# Nanobody variants against a fungal deoxyuridine 5'-triphosphate nucleotidohydrolase

A tyrosine on a target loop offers a binder both an aromatic ring and a polar tip, in a site that otherwise mixes hydrophobic side chains, glycines and charged groups. The target is deoxyuridine 5'-triphosphate nucleotidohydrolase from saccharomyceta, the enzyme that hydrolyses dUTP to dUMP. The binder is a 118-residue nanobody.

Target sequence: MSAAPESNNTTVSSPPAKRVKTAAAMEPIPLQVKKLSDKGRLPTRGSAFAAGYDIYAAHDTTIPARGKALVDTDISLAVPEGTYGRIAPRSGLASKHFIDTGAGVIDADYRGQVKVLLFNHAENDFEIKEGDRVAQLVLERIYTPEVVEVQELQESVRGAGGFGSTG

Starting nanobody: QVQLVESGGGLVQAGGSLRLSCVVSGSVSRIIAMGWYRQAPGKQRELVAAIISSGRTIYVDSVKGRFTISKDNAKKTVYLQMNSLKPEDTADYFCNLVAQGGDFLDVWGQGTQVTVSS

A model of the two together, with the target as the first chain:
Amino acid sequence: MSAAPESNNTTVSSPPAKRVKTAAAMEPIPLQVKKLSDKGRLPTRGSAFAAGYDIYAAHDTTIPARGKALVDTDISLAVPEGTYGRIAPRSGLASKHFIDTGAGVIDADYRGQVKVLLFNHAENDFEIKEGDRVAQLVLERIYTPEVVEVQELQESVRGAGGFGSTG
Amino acid sequence: QVQLVESGGGLVQAGGSLRLSCVVSGSVSRIIAMGWYRQAPGKQRELVAAIISSGRTIYVDSVKGRFTISKDNAKKTVYLQMNSLKPEDTADYFCNLVAQGGDFLDVWGQGTQVTVSS
């Protein structure tokens, strides 16, 4: 799948929705989300070309000064097979408030609650409010072929492969 | 059942060094972060250093340049090398592990005392 042209909701310089789409090349399985309470919020993208989905806090949470907190989202996900979900930082939290994200990986078979681990570098408590965006979820394609042990690696474009002692 | 066992604490003179170890026992499938926290008498437990799954390390300002967190995945161990120790480093030091198994785990060790005499 080629990278589509990326444009954040600008109609002047951006091409319209991409031309031909093939069902086979498009993702056949959506990102399925279950709310675990009435405070769970569906992940959302800020624009048609946003790399990630905003992840929302379900409850007020204090991240203690020089401490950490696991922030509840009250959602669980089924990330599409062939991908994994990566919990990535939100730029405003890192740059403005000294909040680090413990980057989590969500495997395609994980069904537990999504929680966001945040570290507070600052000397003051940081307050998360219900409904705040606390991270982004990025879905990334992966290739997981069978692992096979070999004794030698085949030479690709040079004459050194397997040419060892007998030269 | 995941357990954390700290070791390496003790009494040391100011300017000295100690190396804390935290061994993870039991099965844990997806570690998000491991770290060291400390608690001095009458104070809240505070972060000292952490290492997250990406390999990135986090330090509080008061220990930067003096403390180093590292891990040995083969031994399932995280270390805190503490150099140039000061009396204000005196505290109970606790290992913490956050992991994503069937649900999230936030596990603490029992702690190891570090006392820095002047």

All structures and rankings here are computed predictions of the interface, and none has been checked by experiment. Numbering runs sequentially along each chain and follows no antibody scheme. Every swap is in the binder, and each variant is built on the running best and compared with it.

1. G101V, in CDR3, ranks worse than the starting design. The glycine grazes target Y110, whereas valine finds no lasting partner. Binder V98 also leaves target L70, and binder Q100 loses its hydrogen bond to the backbone of target V105. A branched residue here may bend the loop away from those contacts.

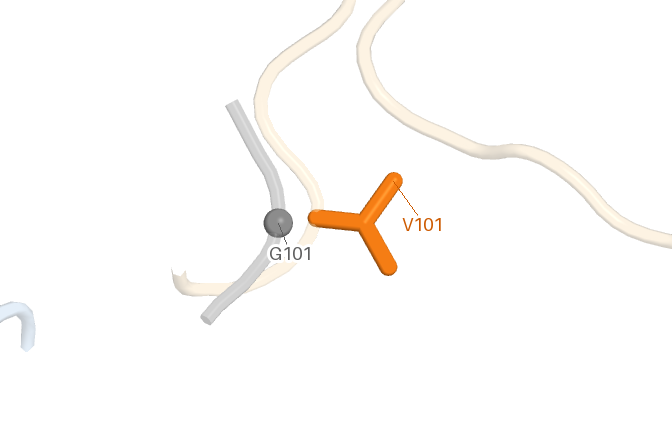
Close-up of G101V, with the old residue gray and the new one orange; target residues, blue in close-ups, are too distant to appear here. Throughout, dashed lines are the polar contacts of just the one model drawn; the discussion ignores those that don't recur across predictions.

2. R30N and I32R in CDR1, with I58E in CDR2, rank far worse. Beforehand, binder R30 forms a salt bridge with target D107, I32 rests on target G102, and I58 lies against target D100, F119 and H121. The variant cannot be placed reliably. Losing a charge pair while charging two hydrophobic positions is a plausible cause, but the swaps cannot be separated.

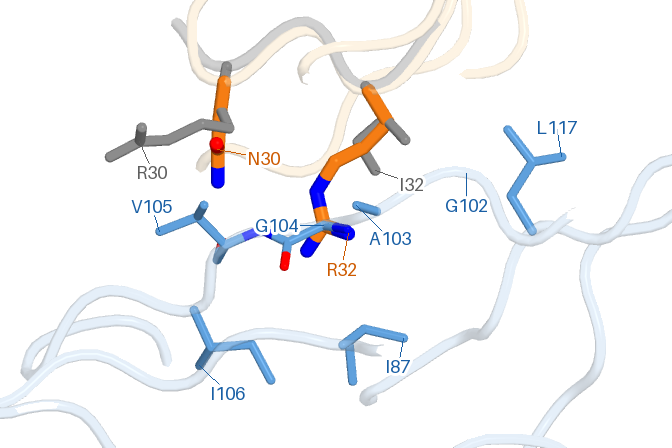
I32R and R30N laid onto the earlier design's pose, near target I87, G102 to I106 and L117.

3. R30H, S53M and F104T are predicted to destabilize the complex severely. No dependable binding geometry emerges. The original residues supply the salt bridge to target D107, a hydrogen bond to the backbone of target A103, and ring packing against target L70 and K115, so all three CDRs are disturbed at once. The starting design remains the running best.

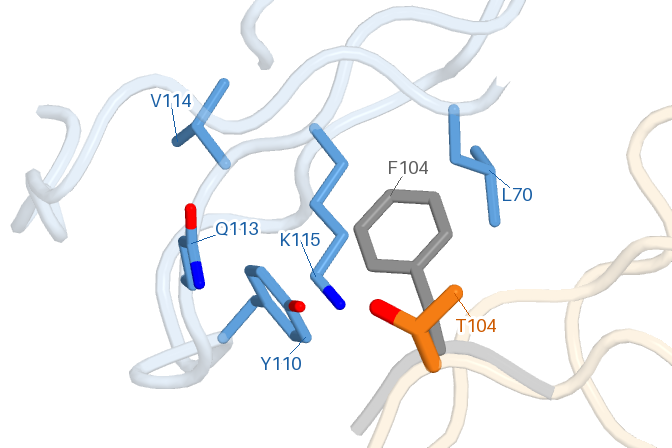
F104T laid onto the earlier design's pose, with target L70, Y110, Q113, V114 and K115.

4. I58L and Y59W, in CDR2, rank better and give a new running best. Leucine keeps the isoleucine's partners, target D100, F119 and H121. Tryptophan gives up the tyrosine's faint touch on target H121, and binder A50 comes off target F119. These contacts do not explain the gain.

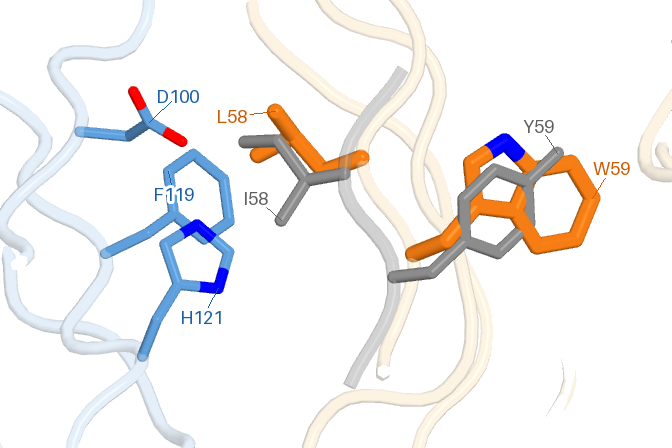
I58L and Y59W, shown with target D100, F119 and H121.

5. S53I, S54W and F104Q rank worse and are dropped. Isoleucine lacks the serine hydroxyl, and the hydrogen bond to target A103 disappears. Glutamine loses the phenylalanine's hold on target L70 and K115. Binder W54 does reach target V105, and other contacts appear elsewhere, but they seem not to repay the losses.

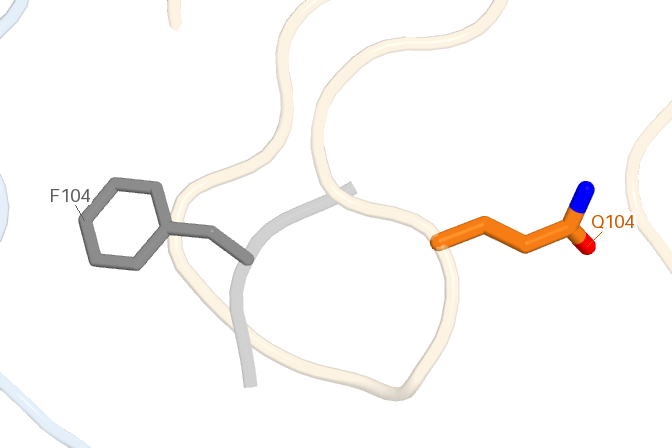
F104Q, with the old binder laid onto the new pose and no target residue near enough to draw.

6. S54D and D103E are predicted to stabilize the complex, and both carry forward. In CDR2, aspartate settles against target A103, which serine only skims. In CDR3, the longer glutamate just reaches target Y110. Binder I52 gains target G102 and binder F104 gains target V114, so the benefit may lie in closer seating, since neither acid forms a salt bridge.

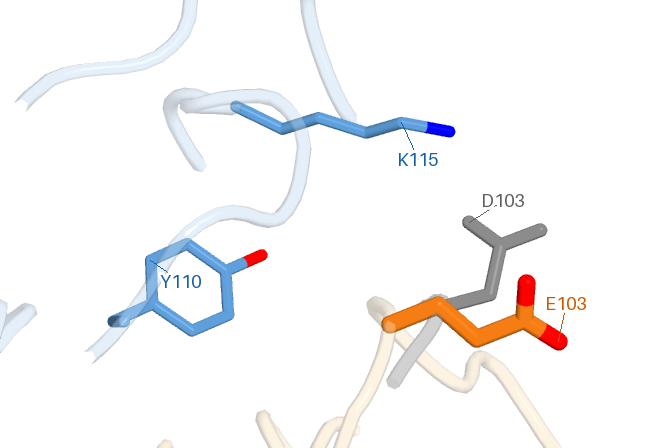
D103E beside target Y110 and K115.

7. Q100Y, in CDR3, ranks about the same, leaving the running best unchanged. Glutamine hydrogen-bonds to the backbone of target V105 and leans on target Y110. Tyrosine keeps both contacts, adds bonds to the backbone of target I106 and D107, and lies against target V105 and I106. A richer set of contacts need not mean a better prediction.

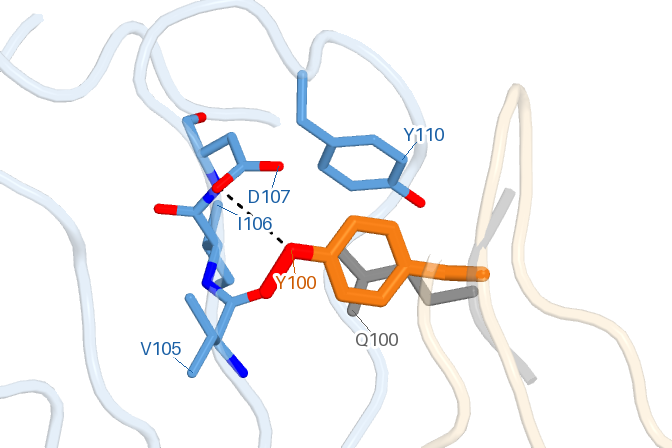
Q100Y with target V105, I106, D107 and Y110.

8. With D54H, L58T and F104S, the design ranks far worse. Histidine only brushes target A103 and nearby residues. Threonine hydrogen-bonds to target H121 but leaves target F119, and serine retains none of the ring's packing on target L70, Y110, V114 and K115. Stripping hydrophobic cover from two patches probably drives the fall, and no swap is kept.

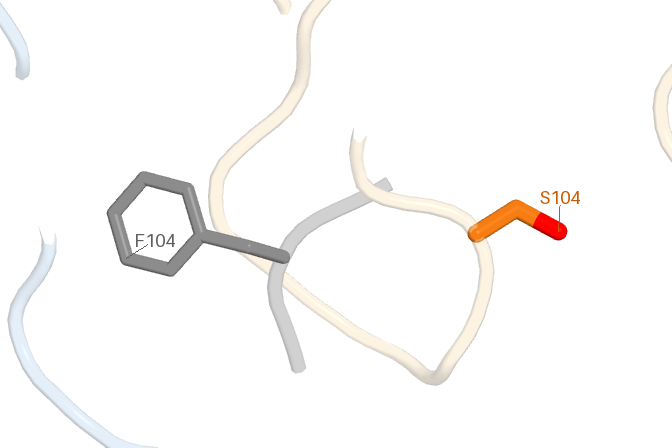
F104S, with the old binder laid onto the new pose and no target residue within drawing range.

9. I52L, Q100Y and G102A rank better together, and this variant becomes the running best. Binder L52 keeps target F119 but releases target G102 and A103. The tyrosine spreads across target I87, G104, V105, I106 and Y110 and bonds to the backbone of target K115. Alanine, like the glycine before it, only grazes target Y110 and G112. Since Q100Y alone is neutral, the gain presumably needs one or both companion swaps.

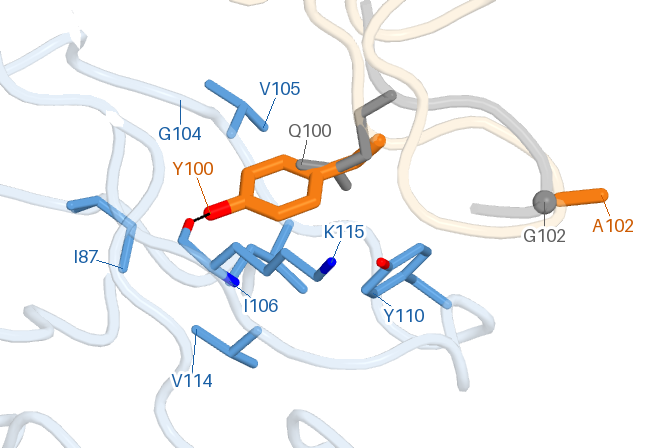
Q100Y and G102A with target I87, G104 to I106, Y110, V114 and K115.

10. R30Q and D106N are predicted to destabilize the complex and are set aside. Glutamine reduces the salt bridge with target D107 to a hydrogen bond. Asparagine stays against target L70 but loses the salt bridge with target K68. Binder framework residues E46 and L47 also lose their bonds to target R66. Neutral amides appear to be poor substitutes for at least one of these charges.

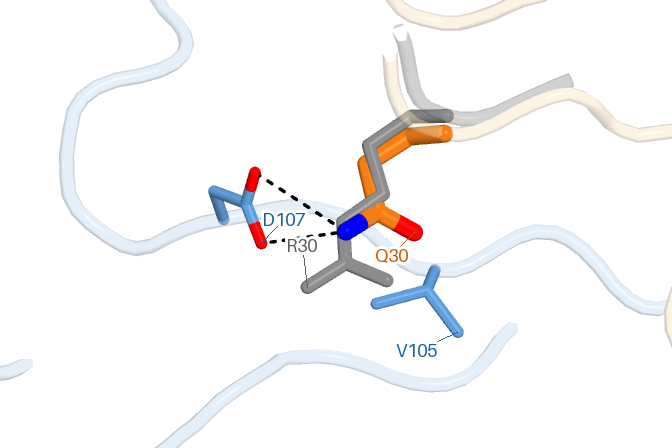
R30Q next to target V105 and D107.

11. R30N, I32R and L58E rank far worse, so the running best stands. As in variant 2, the model finds no trustworthy placement. The swaps remove the arginine paired with target D107, put a bulky charge where isoleucine lies on target G102 and G104, and replace the leucine beside target D100 with an acid. Crowding and charge repulsion are reasonable guesses.

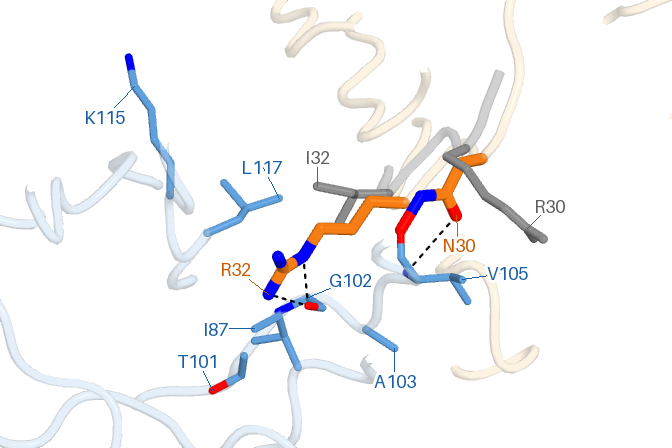
I32R and R30N with target I87, T101 to A103, V105, K115 and L117.

12. A99G, in CDR3, is predicted to stabilize the complex and joins the running best. Neither alanine nor glycine holds a contact with the target, so the effect looks indirect. Binder V98 gains target K68 and L70, and binder Y100 bonds to the backbone of target V105, while some packing lapses, including binder L47 on target F119. Glycine's backbone freedom may help its neighbours settle.

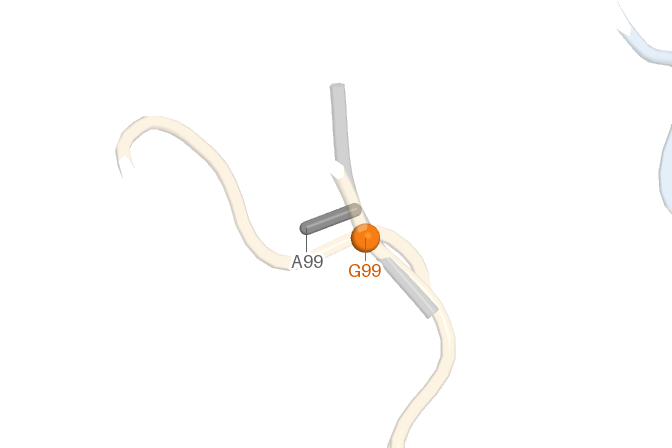
A99G, with no target residue close enough to show.

13. N96E and G101V, both in CDR3, rank far worse and are discarded. Glutamate turns packing against target K68 into a salt bridge, but valine again loses the light contact with target Y110. Binder V98 leaves target K68, D54 leaves target A103, and L47 loses its backbone hydrogen bond to target R66. Variant 1 makes G101V a suspect, though N96E may contribute despite its charge pair.

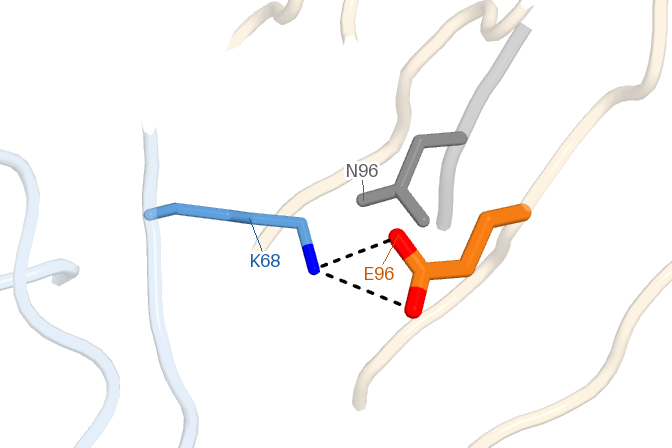
N96E beside target K68.

14. I32L and E103A leave the ranking essentially level and are not adopted. Leucine covers target G104 as isoleucine does. Alanine forfeits the glutamate's hydrogen bond to the backbone of target Q113, and binder S53 loses its bond to target A103. Neither bond seems essential.

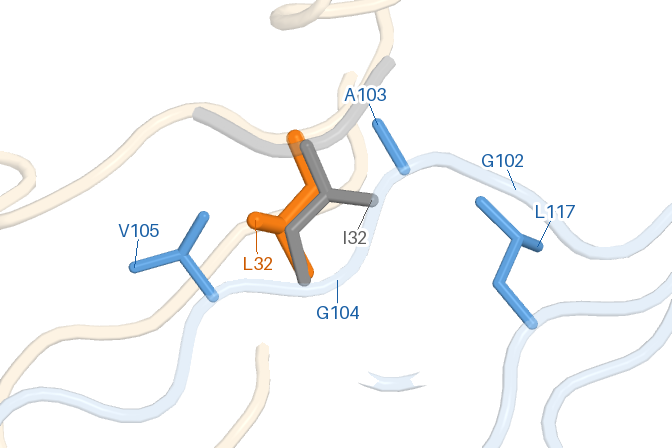
I32L with target G102 to V105 and L117.

15. S53A and F104Y make little difference to predicted stability, and the running best is unchanged. Alanine cannot make the serine's hydrogen bond to target A103. Tyrosine preserves the phenylalanine's packing on target L70, I106, Y110, V114 and K115 and adds a bond to the backbone of target K115. Either ring appears to fit, although a small gain and loss could be cancelling.

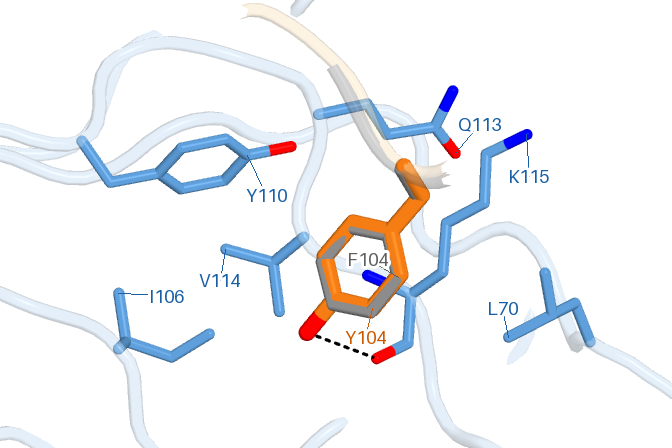
F104Y among target L70, I106, Y110, Q113, V114 and K115.

16. R56L, Y100N and E103L are predicted to destabilize the complex greatly and are not kept. The variant has no reliable pose. It lacks the arginine that pairs with target D100 and bonds to target T101, the ring lying on target V105, I106 and Y110, and the glutamate bonded to target Q113. Variant 14 tolerates losing that last bond, so the first two swaps are likelier causes.

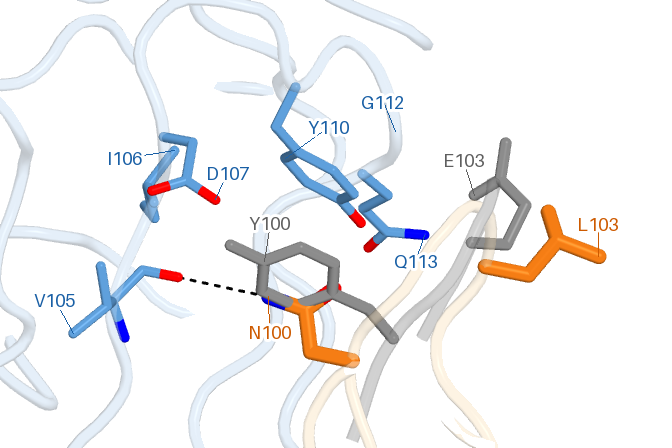
Y100N and E103L with target V105 to D107, Y110, G112 and Q113.

17. L58I, Y100K and F104Y rank far worse than the running best, which stays in place. Isoleucine keeps target F119 and H121, and binder Y104 keeps most of the old packing but loses target I106. Lysine still bonds to target V105 and touches target Y110, yet gives up packing on target V105 and I106 and the bonds to target D107. Binder I32, S53 and E103 lose contacts too. Y100K may matter, but L58I also reverses part of variant 4.

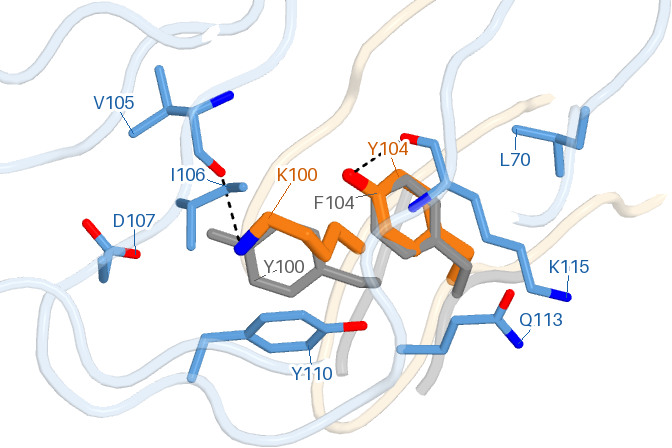
F104Y and Y100K with target L70, V105 to D107, Y110, Q113 and K115.

18. I32V and V98G rank far worse and are rejected. Binder V32 still covers target G104 and adds target G102. Glycine at 98, however, abandons target K68, L70 and L117, and binder Y100 slips off target V105. Removing the valine side chain at 98 is the likelier cause, though it is not tested alone.

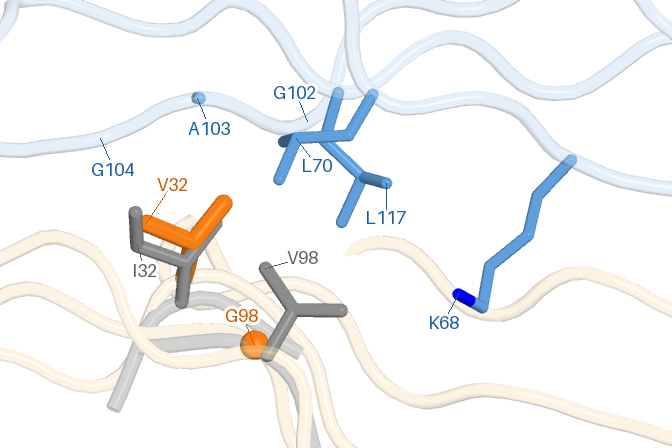
I32V and V98G with target K68, L70, G102 to G104 and L117.

The overall best is variant 12, which carries I52L, S54D, I58L, Y59W, A99G, Q100Y, G102A and D103E. It ranks far better than the start, and its interface is predicted with confidence.

Final nanobody: QVQLVESGGGLVQAGGSLRLSCVVSGSVSRIIAMGWYRQAPGKQRELVAAILSDGRTLWVDSVKGRFTISKDNAKKTVYLQMNSLKPEDTADYFCNLVGYGAEFLDVWGQGTQVTVSS

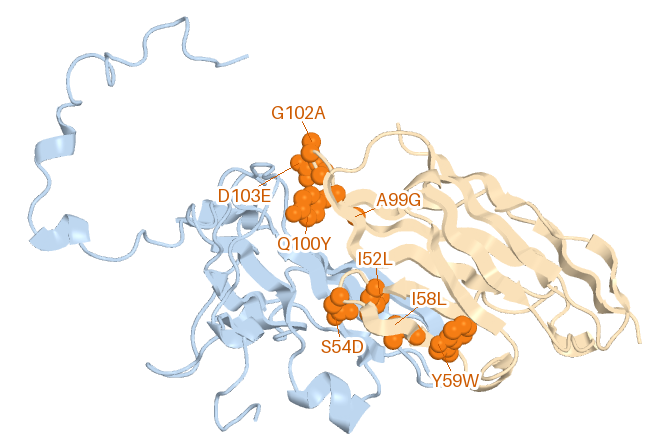
The whole final complex, with the target pale blue, the binder pale orange and side chains that differ from the start as orange spheres.

Against this target, the predictions favor a hydrophobic CDR3 surface. Binder V98 covers target K68, L70 and L117, binder Y100 lies along target V105, I106 and Y110, and phenylalanine or tyrosine at binder position 104 packs among target L70, Y110, V114 and K115. Glycine is preferred to alanine at binder position 99 and to valine at 101, probably for loop shape. The other loops call for aliphatic side chains: isoleucine or leucine at 32 over target G104, and leucines at 52 and 58 against target F119.

Around this packing, the predictions favor complementary charges: binder R30 with target D107, binder R56 with target D100, and binder D106 with target K68. The backbone bond from binder L47 to target R66 also seems worth preserving, while binder positions 53 and 103 tolerate alanine. Judging mostly from combined swaps, the changes to avoid are charges at binder positions 32 and 58, small or polar non-aromatic residues at 104, glycine at 98, and neutral replacements for the salt-bridging residues.